# Fitting a minibinder to the surface of a NUDIX hydrolase

A protein surface that mixes exposed hydrophobic side chains with charged ones poses an awkward chemical problem. A binder has to cover the greasy parts while compensating the polar groups it strips of water. The site considered here, on a NUDIX family hydrolase from the Terrabacteria group, is such a surface.

The target sequence, possibly one domain of the full protein: MEENMEIFKNKLIVHGLIIIDEKYIVIKRSAIKRGKPNVFPKYWDIPGGSVEDYETPVEALVREIKEEVGLDVNIKQIIHEDSNYDKSKNIMFTRLVYKCSLKETGCLPIIKLDPEEHTEYRLISSLEDLNTEKIVPFLADILLDKQ

The starting minibinder, 89 residues long: NAKLRRWAAFLMRRAEKVGDPPRFRRAYERWRAAGGGRSAALLVRFLERLLRAVGALPDDEDTKEDRQHLAELIDAFLRHYRRELRRQQ

Backbone model:
Amino acid sequence: MEENMEIFKNKLIVHGLIIIDEKYIVIKRSAIKRGKPNVFPKYWDIPGGSVEDYETPVEALVREIKEEVGLDVNIKQIIHEDSNYDKSKNIMFTRLVYKCSLKETGCLPIIKLDPEEHTEYRLISSLEDLNTEKIVPFLADILLDKQ
Amino acid sequence: NAKLRRWAAFLMRRAEKVGDPPRFRRAYERWRAAGGGRSAALLVRFLERLLRAVGALPDDEDTKEDRQHLAELIDAFLRHYRRELRRQQ
């Protein structure tokens, strides 16, 4: 019974699956962020973040990828969507995951991480390359579908 | 289905880290025998059975993170397929 008159907000989250020579860039979340335990600490993830006011999703993703891995990318098609309602914040989060490619080809990319947010990166061909390490669920779903 | 076999292997590998592999294996085998992932309803029942199995495990600090991770994976897949099942009705 919905007697609750809640008007929830919608918020977009974007992520990029950056593909280089049939491998995917994954990044490992820090255990501690700004002195506090991080969400999904030490989980494998892909670059992304919230869409800010006055940004399109593509603009946000280009910005987040540059901030988190230091790369310039072309944003391709959406390859995954999921939505999750966070009751404590009264926000419906919708995630859009885009396929991405490097703007500059023919050279090895120089990946630069912010260690406050991510402590490690890898180029992987499949989930098996991460053994049984922790991985954010949406990324597991995407990679299982592609193999 | 190759995707569903990869899913099962992925979940079973993580189930081995939390103890009681026979219980998880029996749930998987029952799901395969019932037709696998041919319907969202069968997949939802399988995932529900796995989630209950994780919740029934002892509260052991040595497996806490692995149990949490497995539950998060199962729960995320459940939410997706429950929504898909509702759309079909």

All structures and binding outcomes here are predictions, with no experimental measurements behind them.

The binder faced the target with helices 1 and 4. Each variant was compared with the template, meaning the best design up to that point.

## 1. E72→F

Binder E72, on helix 4, hydrogen-bonded to target Y43. Built from the starting design, the E72→F variant was predicted to be neither appreciably stronger nor weaker.

The new ring lay against target F40, Y43 and P137, so added packing may have offset the lost hydrogen bond. The template kept E72.

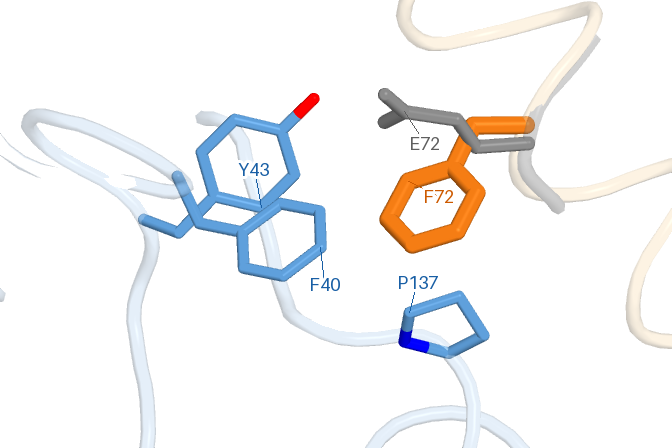
E72→F beside target F40, Y43 and P137, with the old side chain gray, the new one orange and target residues blue. Throughout, dashed lines are the polar contacts of just the one model drawn; a bond that most other predictions lack is treated as absent in the text.

## 2. R6→L + H69→Q + R79→F

Binder R6, on helix 1, hydrogen-bonded to the backbone of target L144 and Q147. On helix 4, H69 rested against target Y43 and K134 and bonded to the I135 backbone, while R79 grazed target N84. The predicted effect on target engagement was a large reduction.

No reliable binding pose emerged. Losing backbone hydrogen bonds was a plausible cause, though no single mutation could be blamed.

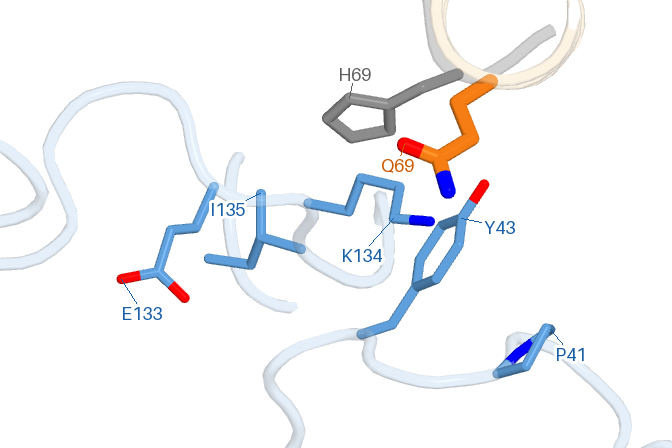
H69→Q laid onto the template's pose, with target P41, Y43, E133, K134 and I135.

## 3. R6→L + F10→V + R83→Q

This variant paired the same R6 replacement with changes at binder F10, which covered target L127, A140 and L144 from helix 1, and R83, which brushed target S83 from helix 4. Incorporating them was predicted to cut affinity sharply.

The binder could not be placed with confidence. Valine may have been too short for the hydrophobic patch, but its effect was not isolated.

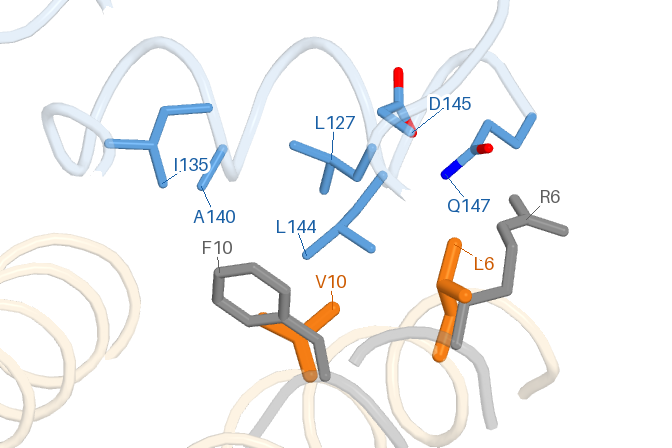
F10→V and R6→L laid onto the template's pose, with target L127, I135, A140, L144, D145 and Q147.

## 4. K3→H

Binder K3, early in helix 1, formed a salt bridge with target D145. Next to the template, the K3→H variant was predicted to bind far worse.

Its position on the target was uncertain. Histidine is shorter than lysine and mostly uncharged at neutral pH, so it probably could not sustain the bridge.

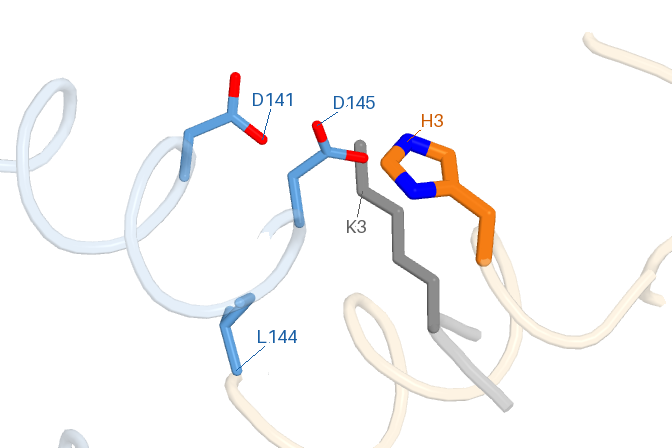
K3→H laid onto the template's pose, with target D141, L144 and D145.

## 5. L73→V

Binder L73, on helix 4, sat against target P137. With valine there, the modelled interaction was strongly disfavoured.

No dependable complex was obtained. Valine reaches less far and suits helices less well than leucine, and either property could have loosened the fit against the proline ring.

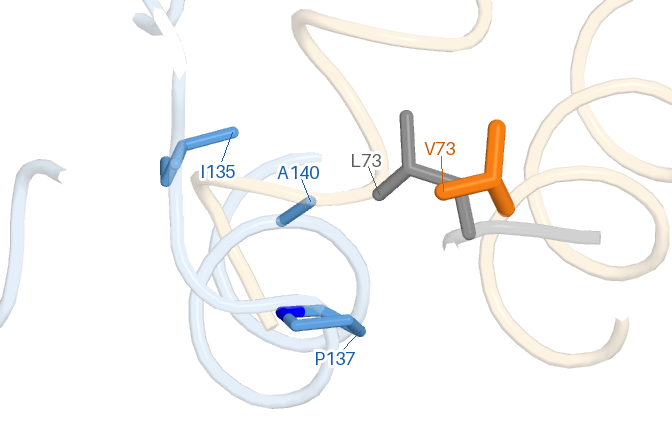
L73→V laid onto the template's pose, with target I135, P137 and A140.

## 6. K17→S

From helix 1, binder K17 lay along target T132 and hydrogen-bonded to its side chain and backbone. The K17→S variant came out as a much weaker predicted binder than the template.

Its pose was unresolved. Serine can form hydrogen bonds, but likely could not span the distance to this target loop.

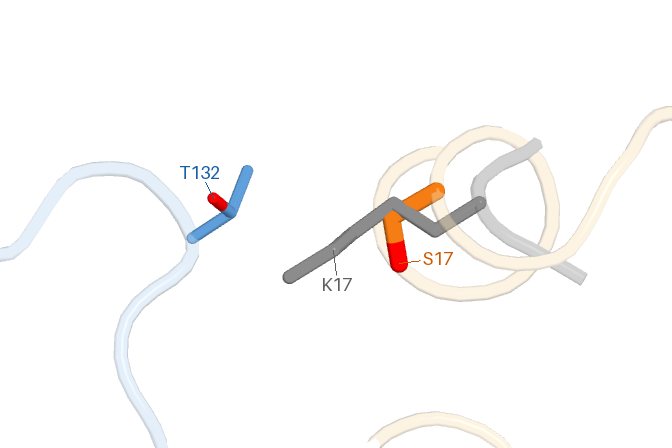
K17→S with target T132.

## 7. R13→P

Binder R13, within helix 1, only skimmed target E128, N131 and T132. The computed effect of R13→P was greatly reduced engagement.

No trustworthy pose was found. Such light contacts hardly explained the loss. More likely, proline, which lacks a backbone NH, distorted the helix carrying neighbouring interface residues.

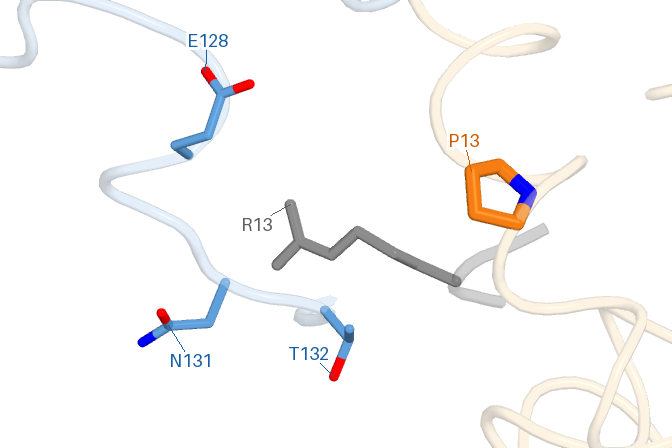
R13→P laid onto the template's pose, with target E128, N131 and T132.

## 8. E65→D

Binder E65, on helix 4, made a salt bridge with target K134. Introducing aspartate lowered the predicted affinity steeply.

The binding geometry became uncertain. Aspartate keeps the charge but is a methylene shorter and less comfortable in helices, suggesting that charge alone was insufficient.

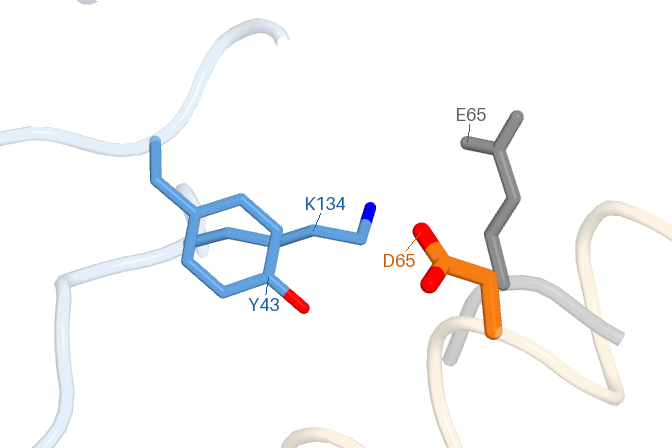
E65→D with target Y43 and K134.

## 9. R14→V + W31→Y + R38→G

Binder R14, on helix 1, touched target T132 and hydrogen-bonded to the backbone of N131 and E133. Binder W31 on helix 2 and R38 in a loop had no consistent target contact. Compared with the template, this variant bound far worse in the prediction.

It had no convincing pose. Lost hydrogen bonds or a less stable binder fold could have contributed, and the combination did not separate them.

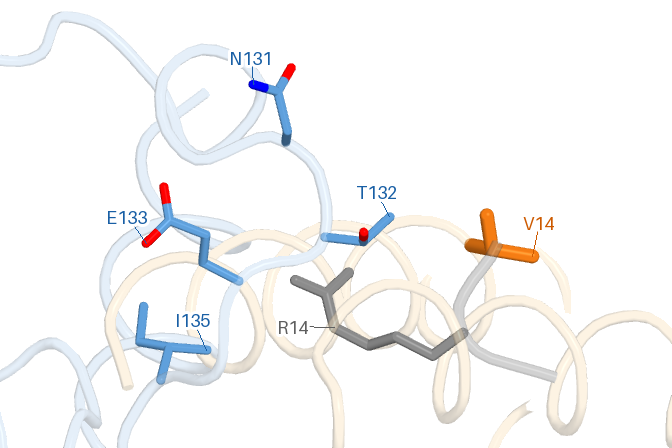
R14→V laid onto the template's pose, with target N131, T132, E133 and I135.

## 10. F77→E

Binder F77, on helix 4, leaned on target D141. Under F77→E, the computed interaction was heavily disfavoured.

The new contacts could not be established. Replacing a neutral ring with a carboxylate beside an aspartate probably introduced repulsion as well as removing packing.

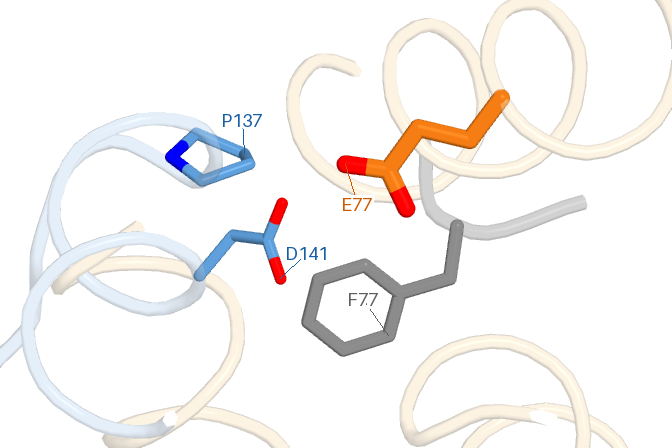
F77→E laid onto the template's pose, with target P137 and D141.

## 11. E65→D + E72→D + H80→Y

Along helix 4, binder E65 paired with target K134, E72 bonded to target Y43, and the binder's H80 had no lasting contact. Together, the mutations greatly reduced predicted engagement.

The complex could not be modelled reliably. E65→D had caused a large loss alone and may have sufficed here, leaving the other effects unknown.

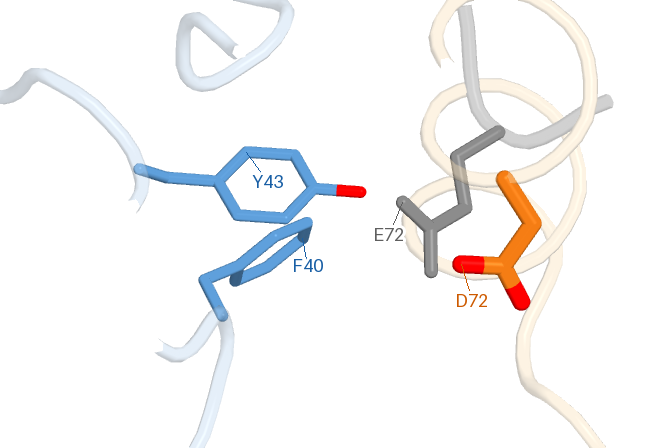
E72→D with target F40 and Y43.

## 12. E61→D

Binder E61 sat in a loop and made no persistent contact with the target. Incorporating E61→D was predicted to reduce affinity severely.

No clear pose emerged, and the interface contacts did not explain why. The starting design remained the template.

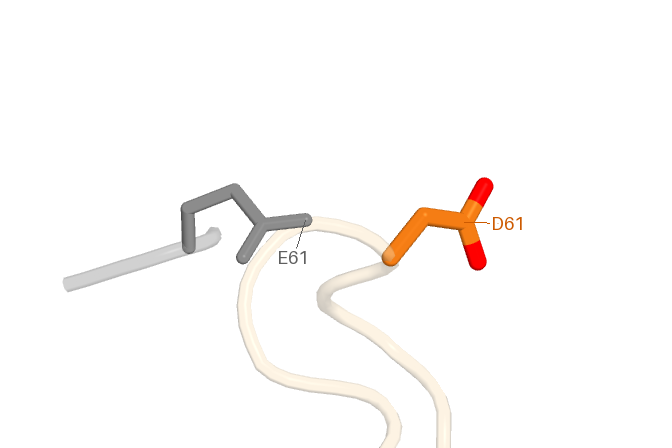
E61→D laid onto the template's pose, with no target residue close enough to draw.

## 13. A76→Y

Binder A76, on helix 4, touched target P137 with its methyl group. Next to the template, the A76→Y variant was predicted to bind far better.

The tyrosine packed against target P137, F138 and D141 and hydrogen-bonded to the target's H80 and D141. Its ring apparently filled space that alanine had left open, while its hydroxyl suited the polar rim. Although binder F77 lost its contact with target D141, this variant became the template.

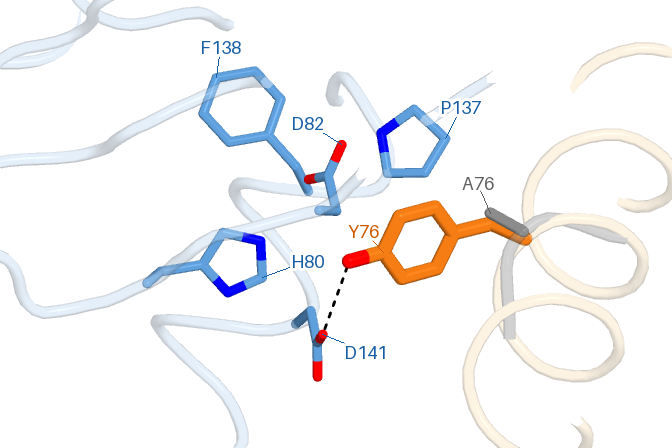
A76→Y with target H80, D82, P137, F138 and D141.

## 14. R14→V

In the new template, binder R14 touched target T132 and hydrogen-bonded to the N131 backbone. With R14→V, the predicted interaction was essentially unaffected.

Valine kept the T132 contact without the hydrogen bond. Elsewhere, binder F10 stopped packing against target A140, and binder K17 against T132. The arginine thus seemed dispensable with Y76 present, although that did not settle its role in variant 9. The template retained R14.

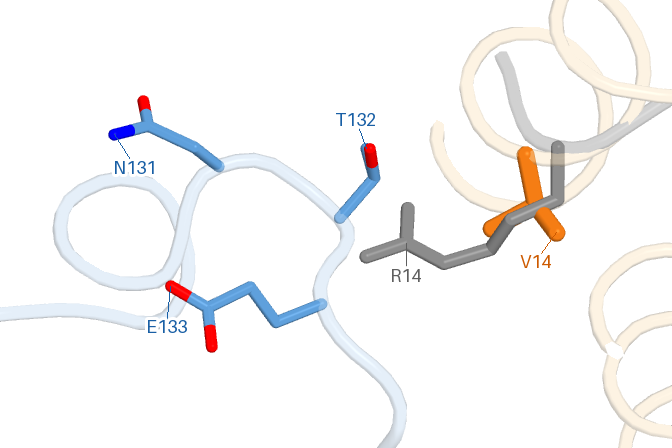
R14→V with target N131, T132 and E133.

## 15. H80→K

The binder's H80, on helix 4, made only glancing contact with target D82. Built from the Y76 template, the H80→K variant was predicted to be much the weaker binder.

K80 packed against target D141 and formed a salt bridge with it, but the pose shifted. Binder V54, P58 and Y76 gained contacts with target L144, T132 and D82, respectively, while binder K3 lost its salt bridges to target D141 and D145. In this setting, the new pairing may have come at the expense of K3's hold. The template stayed unchanged.

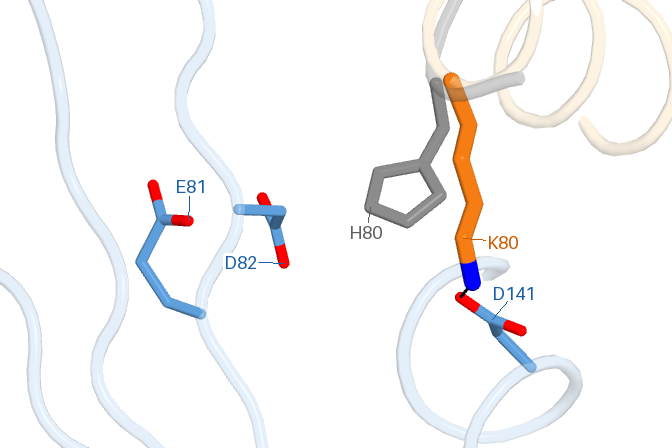
Binder H80→K with target E81, D82 and D141.

## 16. W7→I + F10→Y + H80→K

On helix 1, binder W7 hydrogen-bonded to target D141 and lay against it and L144, while F10 covered target L127, A140 and L144. Binder H80 brushed target D82. The predicted effect on engagement was a large improvement, and all three mutations were carried forward.

I7 scarcely reached target L144, and Y10 kept the same partners as phenylalanine. K80 again paired with target D141, but now binder K3 kept its salt bridges and added a hydrogen bond to the D141 backbone. Binder R14 gained a bond to the target T132 backbone, and F77 regained its contact with target D141.

Removing the bulky tryptophan may have let both lysines settle around D141. That remained an inference, since neither W7→I nor F10→Y was tried alone.

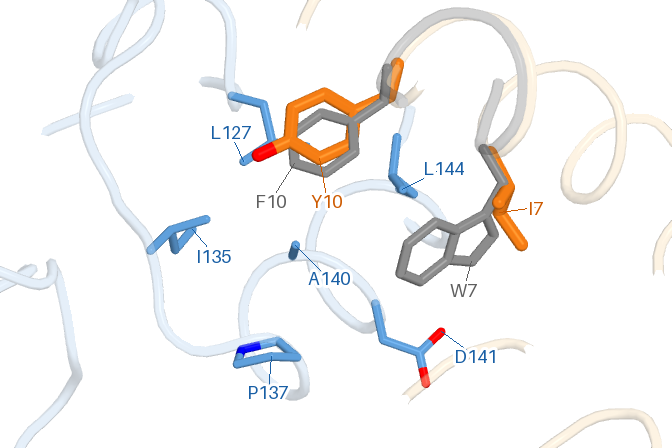
F10→Y and W7→I with target L127, I135, P137, A140, D141 and L144.

## What this target wants from a binder

The best design overall was variant 16, carrying W7→I + F10→Y + A76→Y + H80→K, and it was predicted to bind far better than the start.

Its sequence: NAKLRRIAAYLMRRAEKVGDPPRFRRAYERWRAAGGGRSAALLVRFLERLLRAVGALPDDEDTKEDRQHLAELIDYFLRKYRRELRRQQ

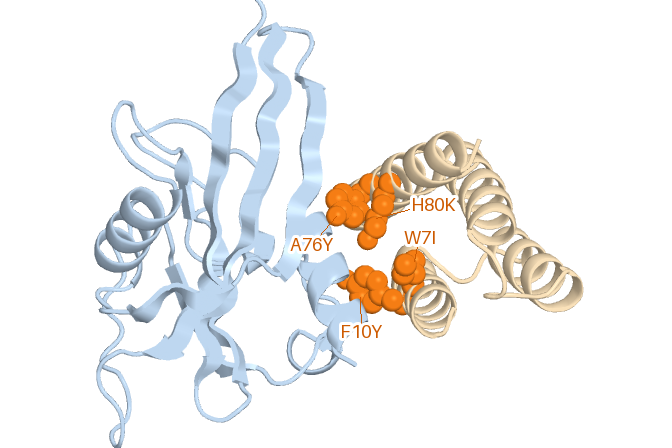
The final complex, with the target pale blue, the binder pale orange and side chains that differ from the start as orange spheres.

On binder helix 4, the predictions favoured tyrosine at 76, the clearest individual gain, offering a ring to target P137 and F138 and a hydroxyl to D141. Beside it, they preferred leucine over valine at 73 and phenylalanine over glutamate at 77. On helix 1, every template kept an aromatic residue at 10 over target L127, A140 and L144.

Around that centre, the predictions favoured long charged side chains: binder K3 for target D141 and D145, K17 for target T132, and E65 for target K134. Binder R6 and H69 bonded to the target backbone, although their individual importance went untested. Lysine at binder position 80 was favoured only in the company of I7 and Y10. Position 72 tolerated phenylalanine, and position 14 tolerated valine in the Y76 template.

The predictions argued against shortening binder residues 3, 17, 65 or 73, placing an acid beside target D141, or putting proline inside helix 1. They also disfavoured the conservative E61→D change in a binder loop, so a residue without steady target contacts was not necessarily free to vary.